# A helical minibinder on the surface of PilF

We begin with a 77-residue minibinder that lays two helices across a largely helical target, the Tfp pilus assembly protein PilF from Povalibacter. Every structure and binding effect here is computed, and none is measured.

The target sequence: MLLLSALALLASCSSSPNRERVQLMQLARQADLNYQSGKFDVARQQYERLVAANPRFVPGHLRLGALAYRKGDVSSARERFEIATRLDPRNEQAKYNLAMLHLNEASRLLNDYAKLTAKATHRQDVLVLLSHLKEFGEK

The starting binder: MSDKERKEEEIKFLMERLDRLHKIMQLVMKILEEVEEEMEEGDDEELEEVKEDLEKLYQAALTMYQMSFSRLIAAQM

Co-folded model of the target and the binder:
């Protein structure tokens, strides 16, 4: 009697795998809805909880990376996209996001090189590349 | 939009993207050579960082090129 009651309490304190999966799926749906409606702070907090519950949740890392990129936090975006690519090397969105981030990071550093080099022809070549990178990103 | 029209637009988009990525890769290679010339004139940690970033840029462009090429082949099947 007392032993069975204790086991029942312990069982009620632990979630079943199916219930936890359903709760995480519902949280992911809500996070996506908030993201799509522009409620980015709420969506970010929800994706952080999703990734904390499952560090291998690739969509969560992709969304957190996109949110970081949106506010100009390139370092956090890169970290998130690198995690997503490592977890799922075939994920096209992760590959694309990371490649685009590298293109944008190089644009900043190319500007730094253009200021560093004393050679006018090298500076001009950098400016030509920067214009092509800008046109690529606009499409 | 019909499926045929969607595929034709994708093919045009991918061909244009491949051309742009090819040009970016050519320019990156040219600038890599220029950076290496300047590095031969002196040991400069800032130039080494620029070189490393250019190499990452080249790999990113190549990755996107390969993905676009694979999509182009698939769209033509």
């Amino acid at each position: 009697m007392l032993l069975l009651s204790a086991l029942a309490l312990l069982a009620s304190c632990s979630s079943s795998p199916n219930r936890e999966r359903v709760q995480l799926m519902q949280l992911a749906r809500q996070a996506d809805l908030n993201y799509q409606s522009g409620k980015f702070d709420v969506a970010r907090q929800q994706y952080e909880r999703l990734v904390a519950a499952n560090p291998r949740f690739v969509p969560g890392h992709l969304r957190l990376g996109a949110l970081a990129y949106r506010k100009g936090d390139v370092s956090s975006a890169r970290e998130r996209f690198e995690i997503a690519t490592r977890l799922d090397p075939r994920n096209e969105q992760a590959k694309y996001n990371l490649a685009m981030l590298h293109l944008n990071e190089a644009s900043r550093l190319l500007n730094d090189y253009a200021k560093l080099t004393a050679k006018a022809t090298h500076r001009q070549d950098v400016l030509v590349l920067l214009s092509h990178l800008k046109e690529f990103g606009e499409k | 939009m019909s499926d045929k029209e969607r595929k034709e637009e994708e093919i045009k988009f991918l061909m244009e993207r491949l051309d742009r990525l090819h040009k970016i890769m050519q320019l990156v290679m040219k600038i890599l050579e220029e950076v290496e010339e300047e590095m031969e004139e002196g040991d400069d940690e800032e130039l080494e960082e620029v070189k490393e970033d250019l190499e990452k840029l080249y790999q990113a462009a190549l990755t996107m090129y390969q993905m676009s090429f694979s999509r182009l082949i698939a769209a033509q099947m």

On the binder's first helix, Leu21, Ile24, Leu27 and Ile31 cover a hydrophobic strip that includes target Leu129, Leu133 and Phe136. Near the turn, binder Glu38 hydrogen bonds to target Tyr113, Thr117 and His122. The second helix runs back, setting binder Leu57 against target Leu103 and binder Met64 against target Tyr96 and Met100.

All changes are in the binder. Each variant is built from, and compared with, the best design so far, which we call the reference.

## Along the first helix toward the turn

Our first variant, p.Leu27Val with p.Lys30Arg and p.Glu37Leu, is far inferior by the score. In the reference, binder Leu27 rests on target Val128, Leu129 and His132, and binder Lys30 forms a salt bridge with target Asp125, while binder Glu37 only grazes the surface. Valine may be too short here, but the variant cannot be placed reliably, so its contacts are unknown.

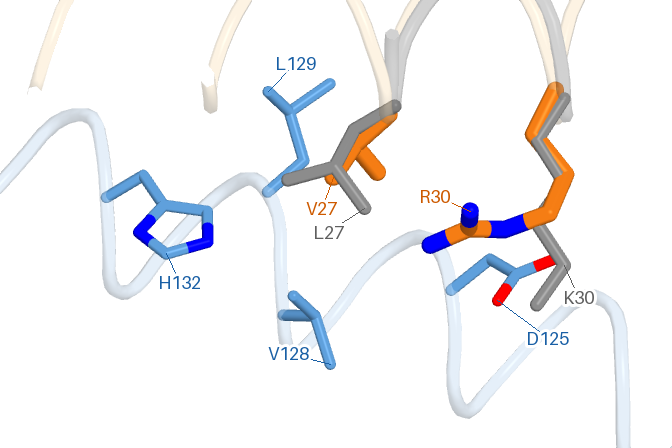
Here p.Leu27Val and p.Lys30Arg appear with old side chains in gray, new ones in orange, and target Asp125, Val128, Leu129 and His132 in blue. The close-ups each come from a single predicted structure, whose polar contacts are dashed; only those that persist from model to model count as bonds in the text.

Combining p.Glu34Asp, p.Glu38Tyr and p.Leu47Ala underperforms badly in silico. Again there is no dependable model of the complex. The changes shorten a side chain lying against target His122 and Asp125, replace the hydrogen-bonding carboxylate with a bulky ring, and trim a leucine that touches target Tyr113. Any of these could matter.

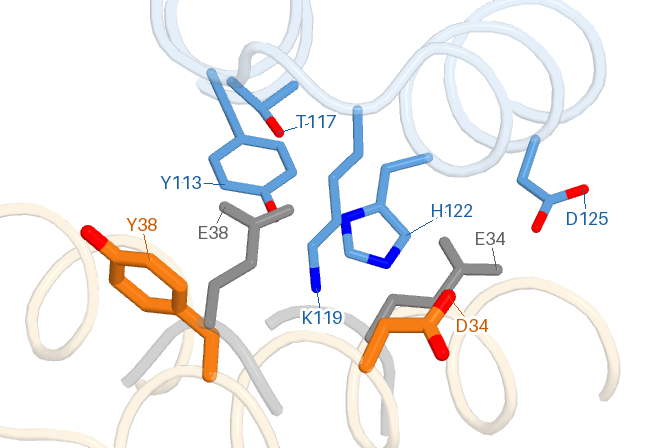
The changes p.Glu34Asp and p.Glu38Tyr are shown with target Tyr113, Thr117, His122 and Asp125.

With p.Arg17Phe, p.Glu34Arg and p.Glu38Gln, the design is greatly inferior by the score. Binder Arg17 originally leans on target Phe136, and binder Glu34 sits close to the like charge of target Asp125. An arginine there sounds attractive, but the prediction offers no trustworthy arrangement in which to check for a salt bridge.

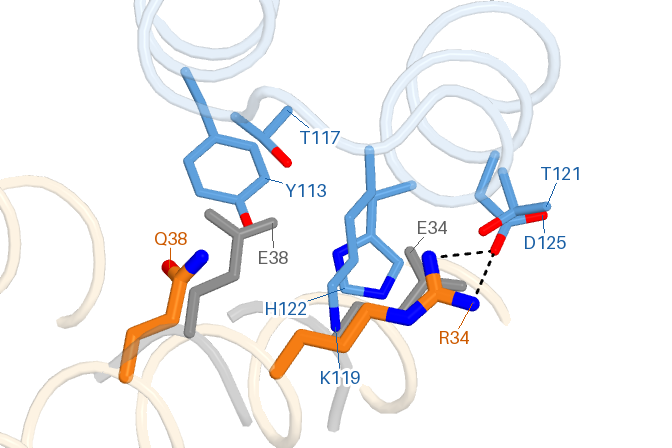
Target Tyr113, Thr117, His122 and Asp125 accompany p.Glu38Gln and p.Glu34Arg.

The pair p.Glu38Leu and p.Asp53Leu underperforms by a wide margin in silico. Binder Asp53 lies against target Leu109 in the reference, and leucine cannot make the hydrogen bonds of binder Glu38. Placement is uncertain, as with every replacement of Glu38 so far, which suggests that its carboxylate helps locate the binder, although it never changes alone.

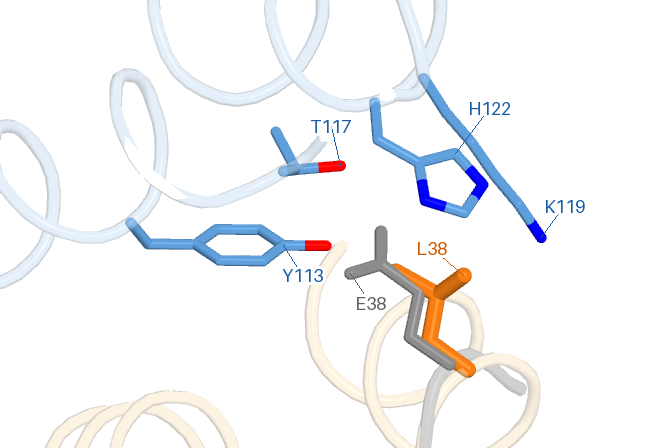
The variant is laid onto the reference pose to show p.Glu38Leu near target Tyr113, Thr117, Lys119 and His122.

Next, p.Phe13Leu, p.Leu27Ile and p.Glu41Gln come out about level by the score. Binder position 13 has no lasting partner either way. Binder Ile27 keeps only target Leu129, Gln41 gives up the salt bridge to target Lys119, and binder Arg17 gains a hydrogen bond to target Tyr96. The losses seem tolerable, and the starting design remains the reference.

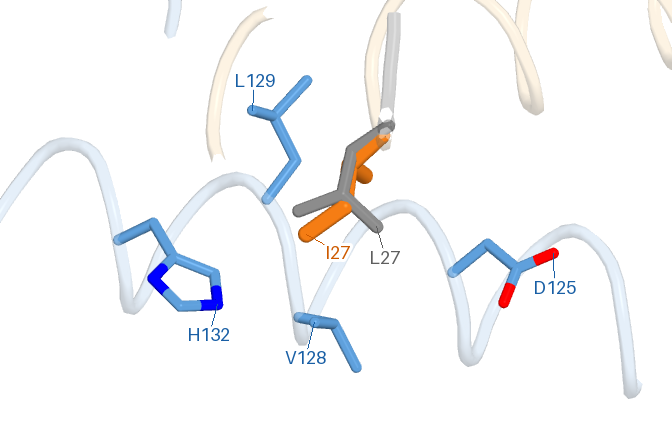
The change p.Leu27Ile is drawn with target Asp125, Val128, Leu129 and His132.

## Around the target's Tyr113 and the neighboring loop

A variant carrying p.Arg17Lys, p.Arg20Gln and p.Val50Glu is far inferior by the score. Yet binder Lys17 hydrogen bonds to the backbone of target Phe136 and Lys139, and binder Glu50 to target Tyr113 and His122, while position 20 shifts from target Lys139 to Phe136. Burying a charge where valine sat may cost more than these bonds repay. Binder Lys23 and Leu27 also lose target His132.

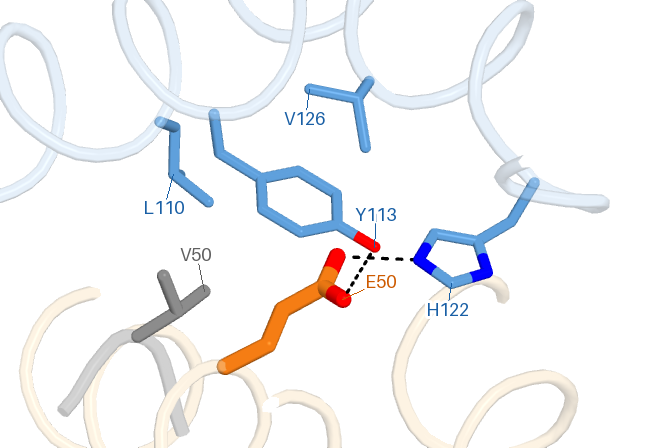
Target Leu110, Tyr113, His122 and Val126 surround p.Val50Glu.

Together, p.Glu37Arg and p.Glu41Tyr underperform heavily in silico. Neither new side chain settles on the target, and the salt bridge to target Lys119 disappears. Since the Gln41 variant tolerates that loss, we need another explanation. Positive charge near the lysine is a candidate, but the contacts leave this open.

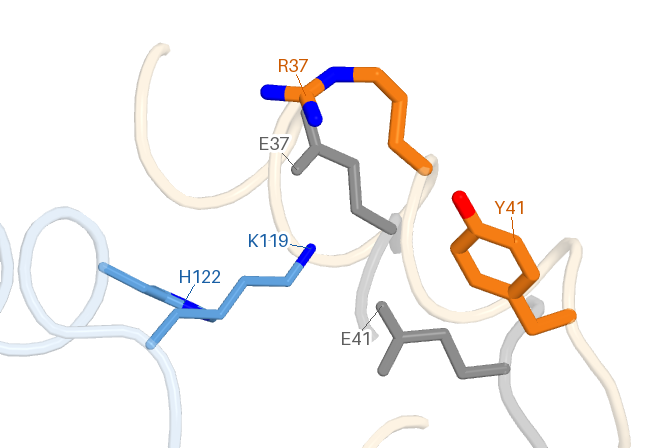
We see p.Glu37Arg and p.Glu41Tyr with target Lys119 and His122.

The pair p.Glu34Tyr and p.Glu38Asp outperforms the reference in silico, and both changes carry forward. Binder Tyr34 lies against target Tyr113, His122 and Asp125, offering that aspartate a hydrogen bond in place of a like charge. Binder Asp38 loses target His122 but keeps the bonds to Tyr113 and Thr117. Farther off, binder Arg20 gains target His132 and Glu135. Relieving repulsion while preserving a carboxylate at 38 plausibly helps, though we cannot divide the credit.

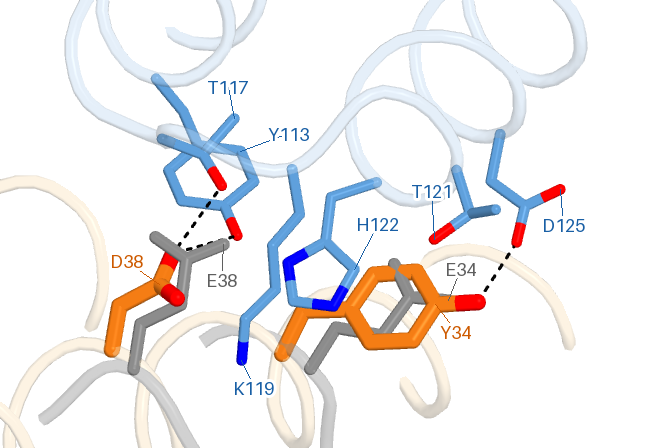
The changes p.Glu38Asp and p.Glu34Tyr appear beside target Tyr113, Thr117, His122 and Asp125.

## The second helix

With p.Glu41Ala and p.Ala60Leu, the design is greatly inferior by the score. Binder position 41 loses only a glancing approach to target Lys119. Binder Leu60 keeps target Ala99 and adds His102, while binder Leu54 shifts from target Leu109 to Leu110 and binder Leu47 loses target Leu116. The extra bulk may disturb how the helix sits.

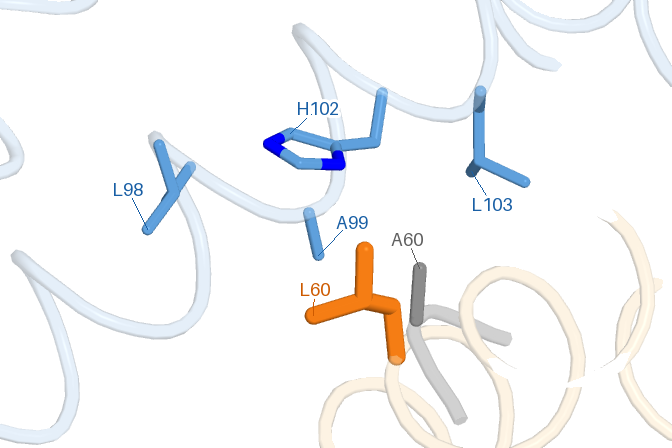
The change p.Ala60Leu faces target Leu98, Ala99, His102 and Leu103.

Combining p.Leu47Met, p.Lys56Arg and p.Ala60Gly is superior by the score, and this variant becomes the reference. Binder Met47 touches target Tyr113 and Leu116, as leucine does. Where binder Lys56 has no stable partner, Arg56 reaches target His102, with a backbone hydrogen bond, and lies against target Arg78 despite their like charges. Binder Gly60 hardly meets the target. Its small size might let the arginine approach, but the changes are not tested separately.

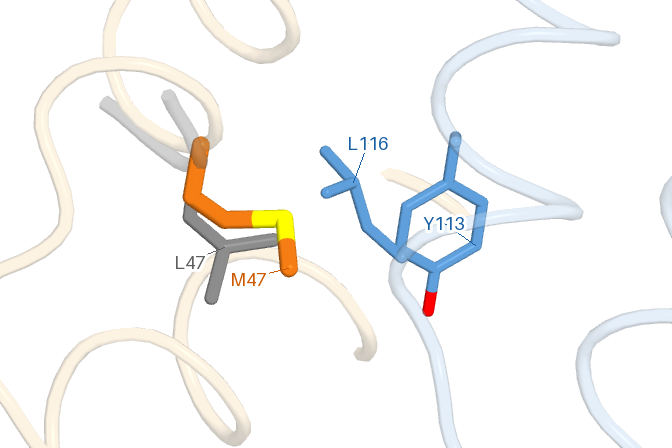
Target Tyr113 and Leu116 are shown with p.Leu47Met.

The set p.Phe13Trp, p.Gly42Asn and p.Val50Thr roughly ties in silico and is not kept. Binder position 13 still just brushes target Lys139, and position 42 stays clear in the loop. Binder Thr50, similar in shape to valine, keeps target Tyr113. The links from binder Asp38 to target Thr117 and binder Glu41 to target Lys119 lapse without evident cost.

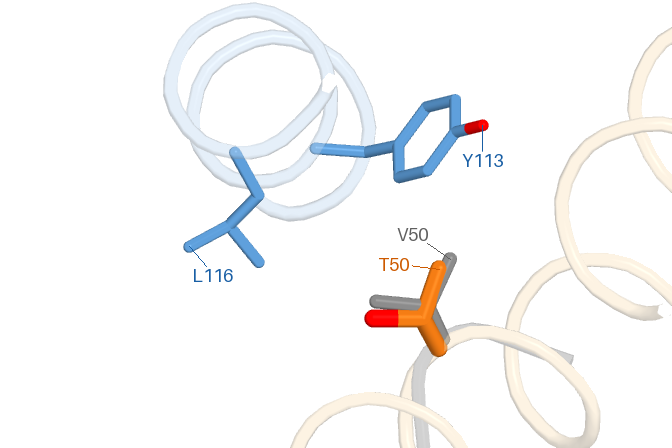
We see p.Val50Thr beside target Tyr113 and Leu116.

Making p.Glu8Gln, p.Glu9Ala and p.Glu46Gln leaves the score about unchanged, so the reference stands. Binder positions 8 and 9 lie outside the interface. Binder Gln46 rests on target Leu116 just as glutamate does, suggesting that this contact needs no charge.

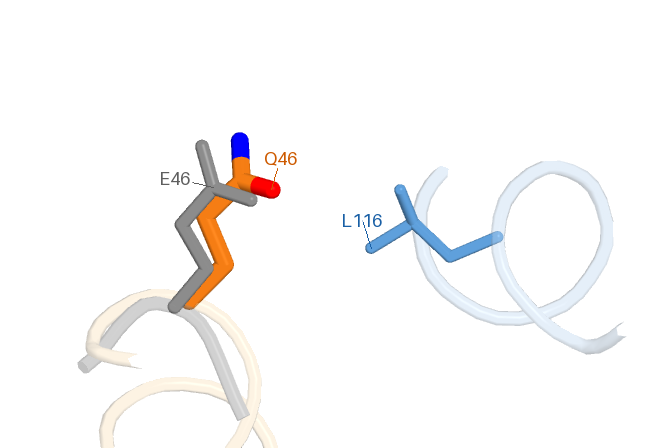
The change p.Glu46Gln is drawn next to target Leu116.

Together, p.Val50Thr and p.Met67Gln underperform in silico. Binder Thr50 again holds target Tyr113, while Gln67 trades methionine's packing against target Tyr96 for hydrogen bonds to target Glu92. Contacts with target Leu116, Thr117 and Lys119 also drop away. Having seen threonine tolerated, we might suspect the glutamine, but this pair cannot establish that.

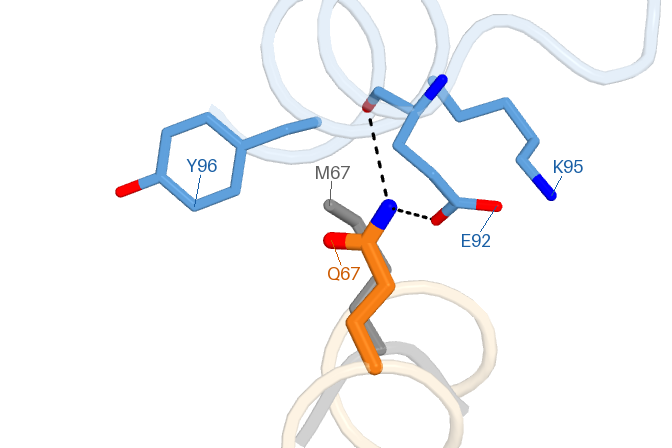
Target Glu92, Lys95 and Tyr96 frame p.Met67Gln.

A variant with p.Met47Leu and p.Met64Leu is comparable by the score and is not adopted. Binder Leu47 keeps target Tyr113 but loses Leu116. Binder Leu64 retains target Tyr96, Ala99, Met100 and Phe136 and adds Leu103, so this pocket appears to accept either hydrophobic side chain.

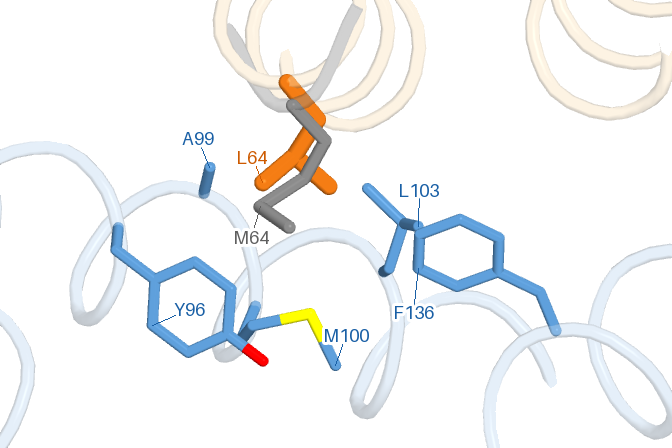
The change p.Met64Leu sits among target Tyr96, Ala99, Met100, Leu103 and Phe136.

The combination of p.Met47Leu, p.Met64Leu and p.Met67Gln about matches the reference in silico, without replacing it. The leucines behave as before, and binder Gln67 again bonds to target Glu92. Adding glutamine makes no clear difference here, so its earlier showing with Thr50 may reflect that particular pairing. The contacts do not say why.

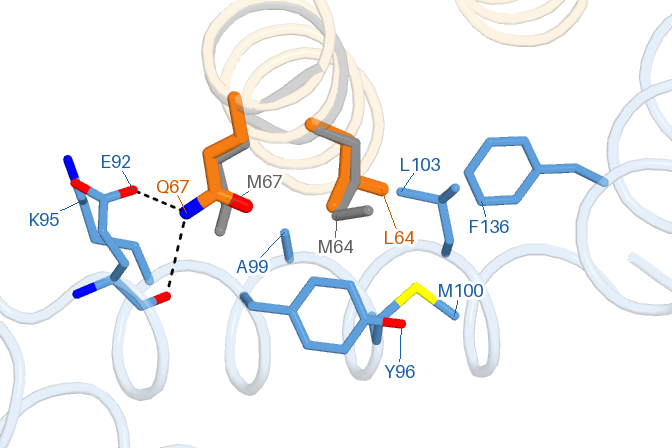
Both p.Met64Leu and p.Met67Gln appear with target Glu92, Tyr96, Met100 and Phe136.

## Beside the target's His132 and His102

With p.Arg20Tyr, p.Leu21Ile and p.Arg56Gln, the design underperforms severely in silico. Binder Tyr20 lacks arginine's hydrogen bond to target His132 and lies against target Leu133, Phe136 and Gly137, while binder Ile21 and Arg17 lose that phenylalanine. Binder Gln56 still touches target His102, without the hydrogen bond or target Arg78. Both helices lose interactions, and either could account for the drop.

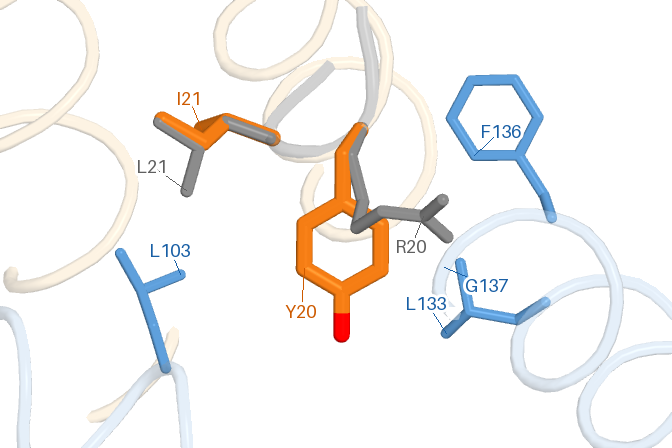
The old binder is laid onto the new pose to show p.Arg20Tyr and p.Leu21Ile with target Leu103, Leu133, Phe136 and Gly137.

The set p.Arg20Phe, p.Lys23Trp and p.Leu57Ala is far inferior by the score. Both new rings touch target His132, but phenylalanine cannot supply arginine's hydrogen bond. Binder Leu57 nestles among target Leu103, Ala106 and Leu133, whereas alanine scarcely reaches the surface, probably leaving a hollow in the hydrophobic center.

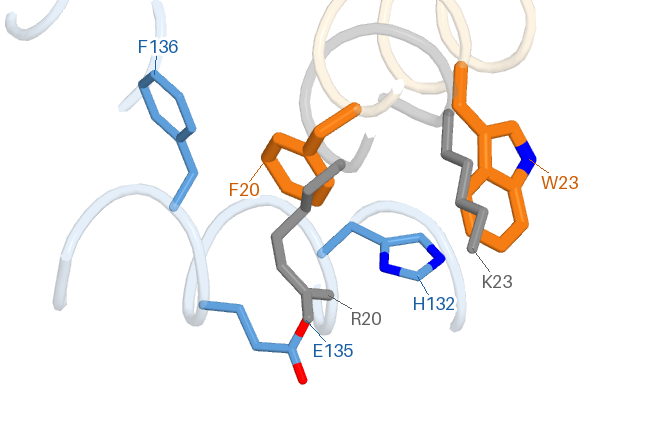
Target His132, Glu135 and Phe136 accompany p.Arg20Phe and p.Lys23Trp.

Combining p.Lys23Asn, p.Arg56Asn and p.Met67His underperforms by a large margin in silico. The new side chains keep target His132, His102 and Tyr96, respectively. However, binder position 56 loses its hydrogen bond and its contact with target Arg78, which hints that arginine's reach matters.

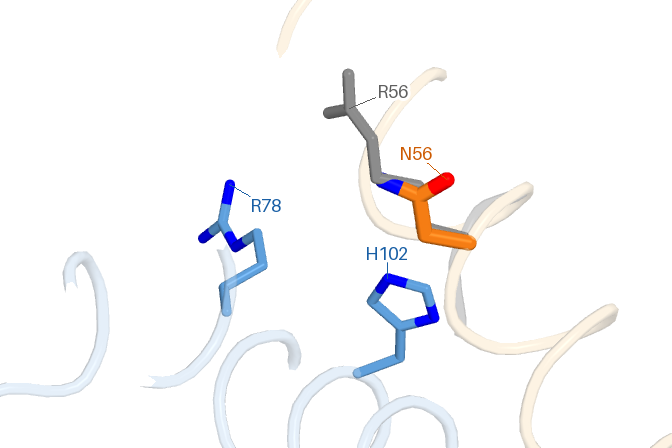
The change p.Arg56Asn is shown with target Arg78 and His102.

A variant carrying p.Glu41Arg, p.Arg56Ser and p.Gly60Asn is greatly inferior by the score. Binder Arg41 forfeits the salt bridge to target Lys119, and binder Ser56 finds no lasting partner. Binder Asn60 meets target Ala99 and hydrogen bonds to target His102, but this apparently fails to compensate, and its bulk may itself be unwelcome.

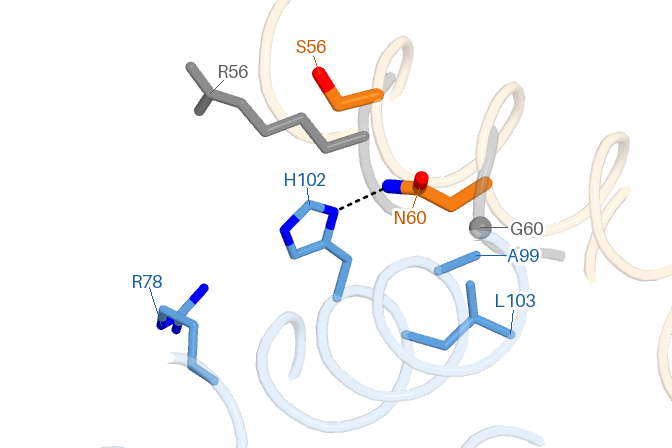
We see p.Gly60Asn and p.Arg56Ser with target Arg78, Ala99, His102 and Leu103.

## The whole interface

The best design overall carries p.Glu34Tyr, p.Glu38Asp, p.Leu47Met, p.Lys56Arg and p.Ala60Gly. It outperforms the start in silico, and its interface is predicted with confidence.

Its sequence: MSDKERKEEEIKFLMERLDRLHKIMQLVMKILEYVEEDMEEGDDEEMEEVKEDLERLYQGALTMYQMSFSRLIAAQM

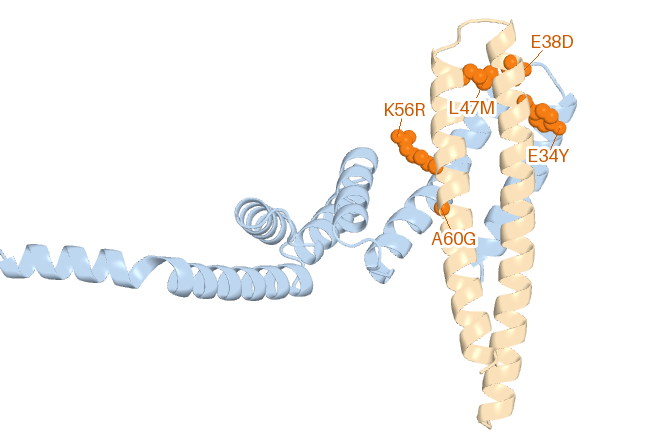
The final complex shows the target in pale blue and the binder in pale orange, with side chains that differ from the start as orange spheres.

So what does this target want? Because the changes come in groups, our preferences at single positions are inferences. The predictions favor a hydrophobic center, with binder Leu21, Ile24, Leu27 and Ile31 along the strip from target Phe136 to Val126, a full-sized Leu57, and methionine or leucine at 64.

Around that center, they favor a neutral hydrogen-bonding ring at binder position 34, facing target Asp125, and a carboxylate at 38, facing target Tyr113. They also favor arginines at binder positions 20 and 56, beside target His132 and His102, with a very small residue at 60. Methionine or leucine serves at binder position 47, and valine is the safest choice at 50.

The predictions argue against removing the binder's acid at 38, putting a charge at 50, shortening 56 or 57, or enlarging 60. Several variants gain hydrogen bonds and still fall far behind, so judge each new bond together with the packing and charge around it.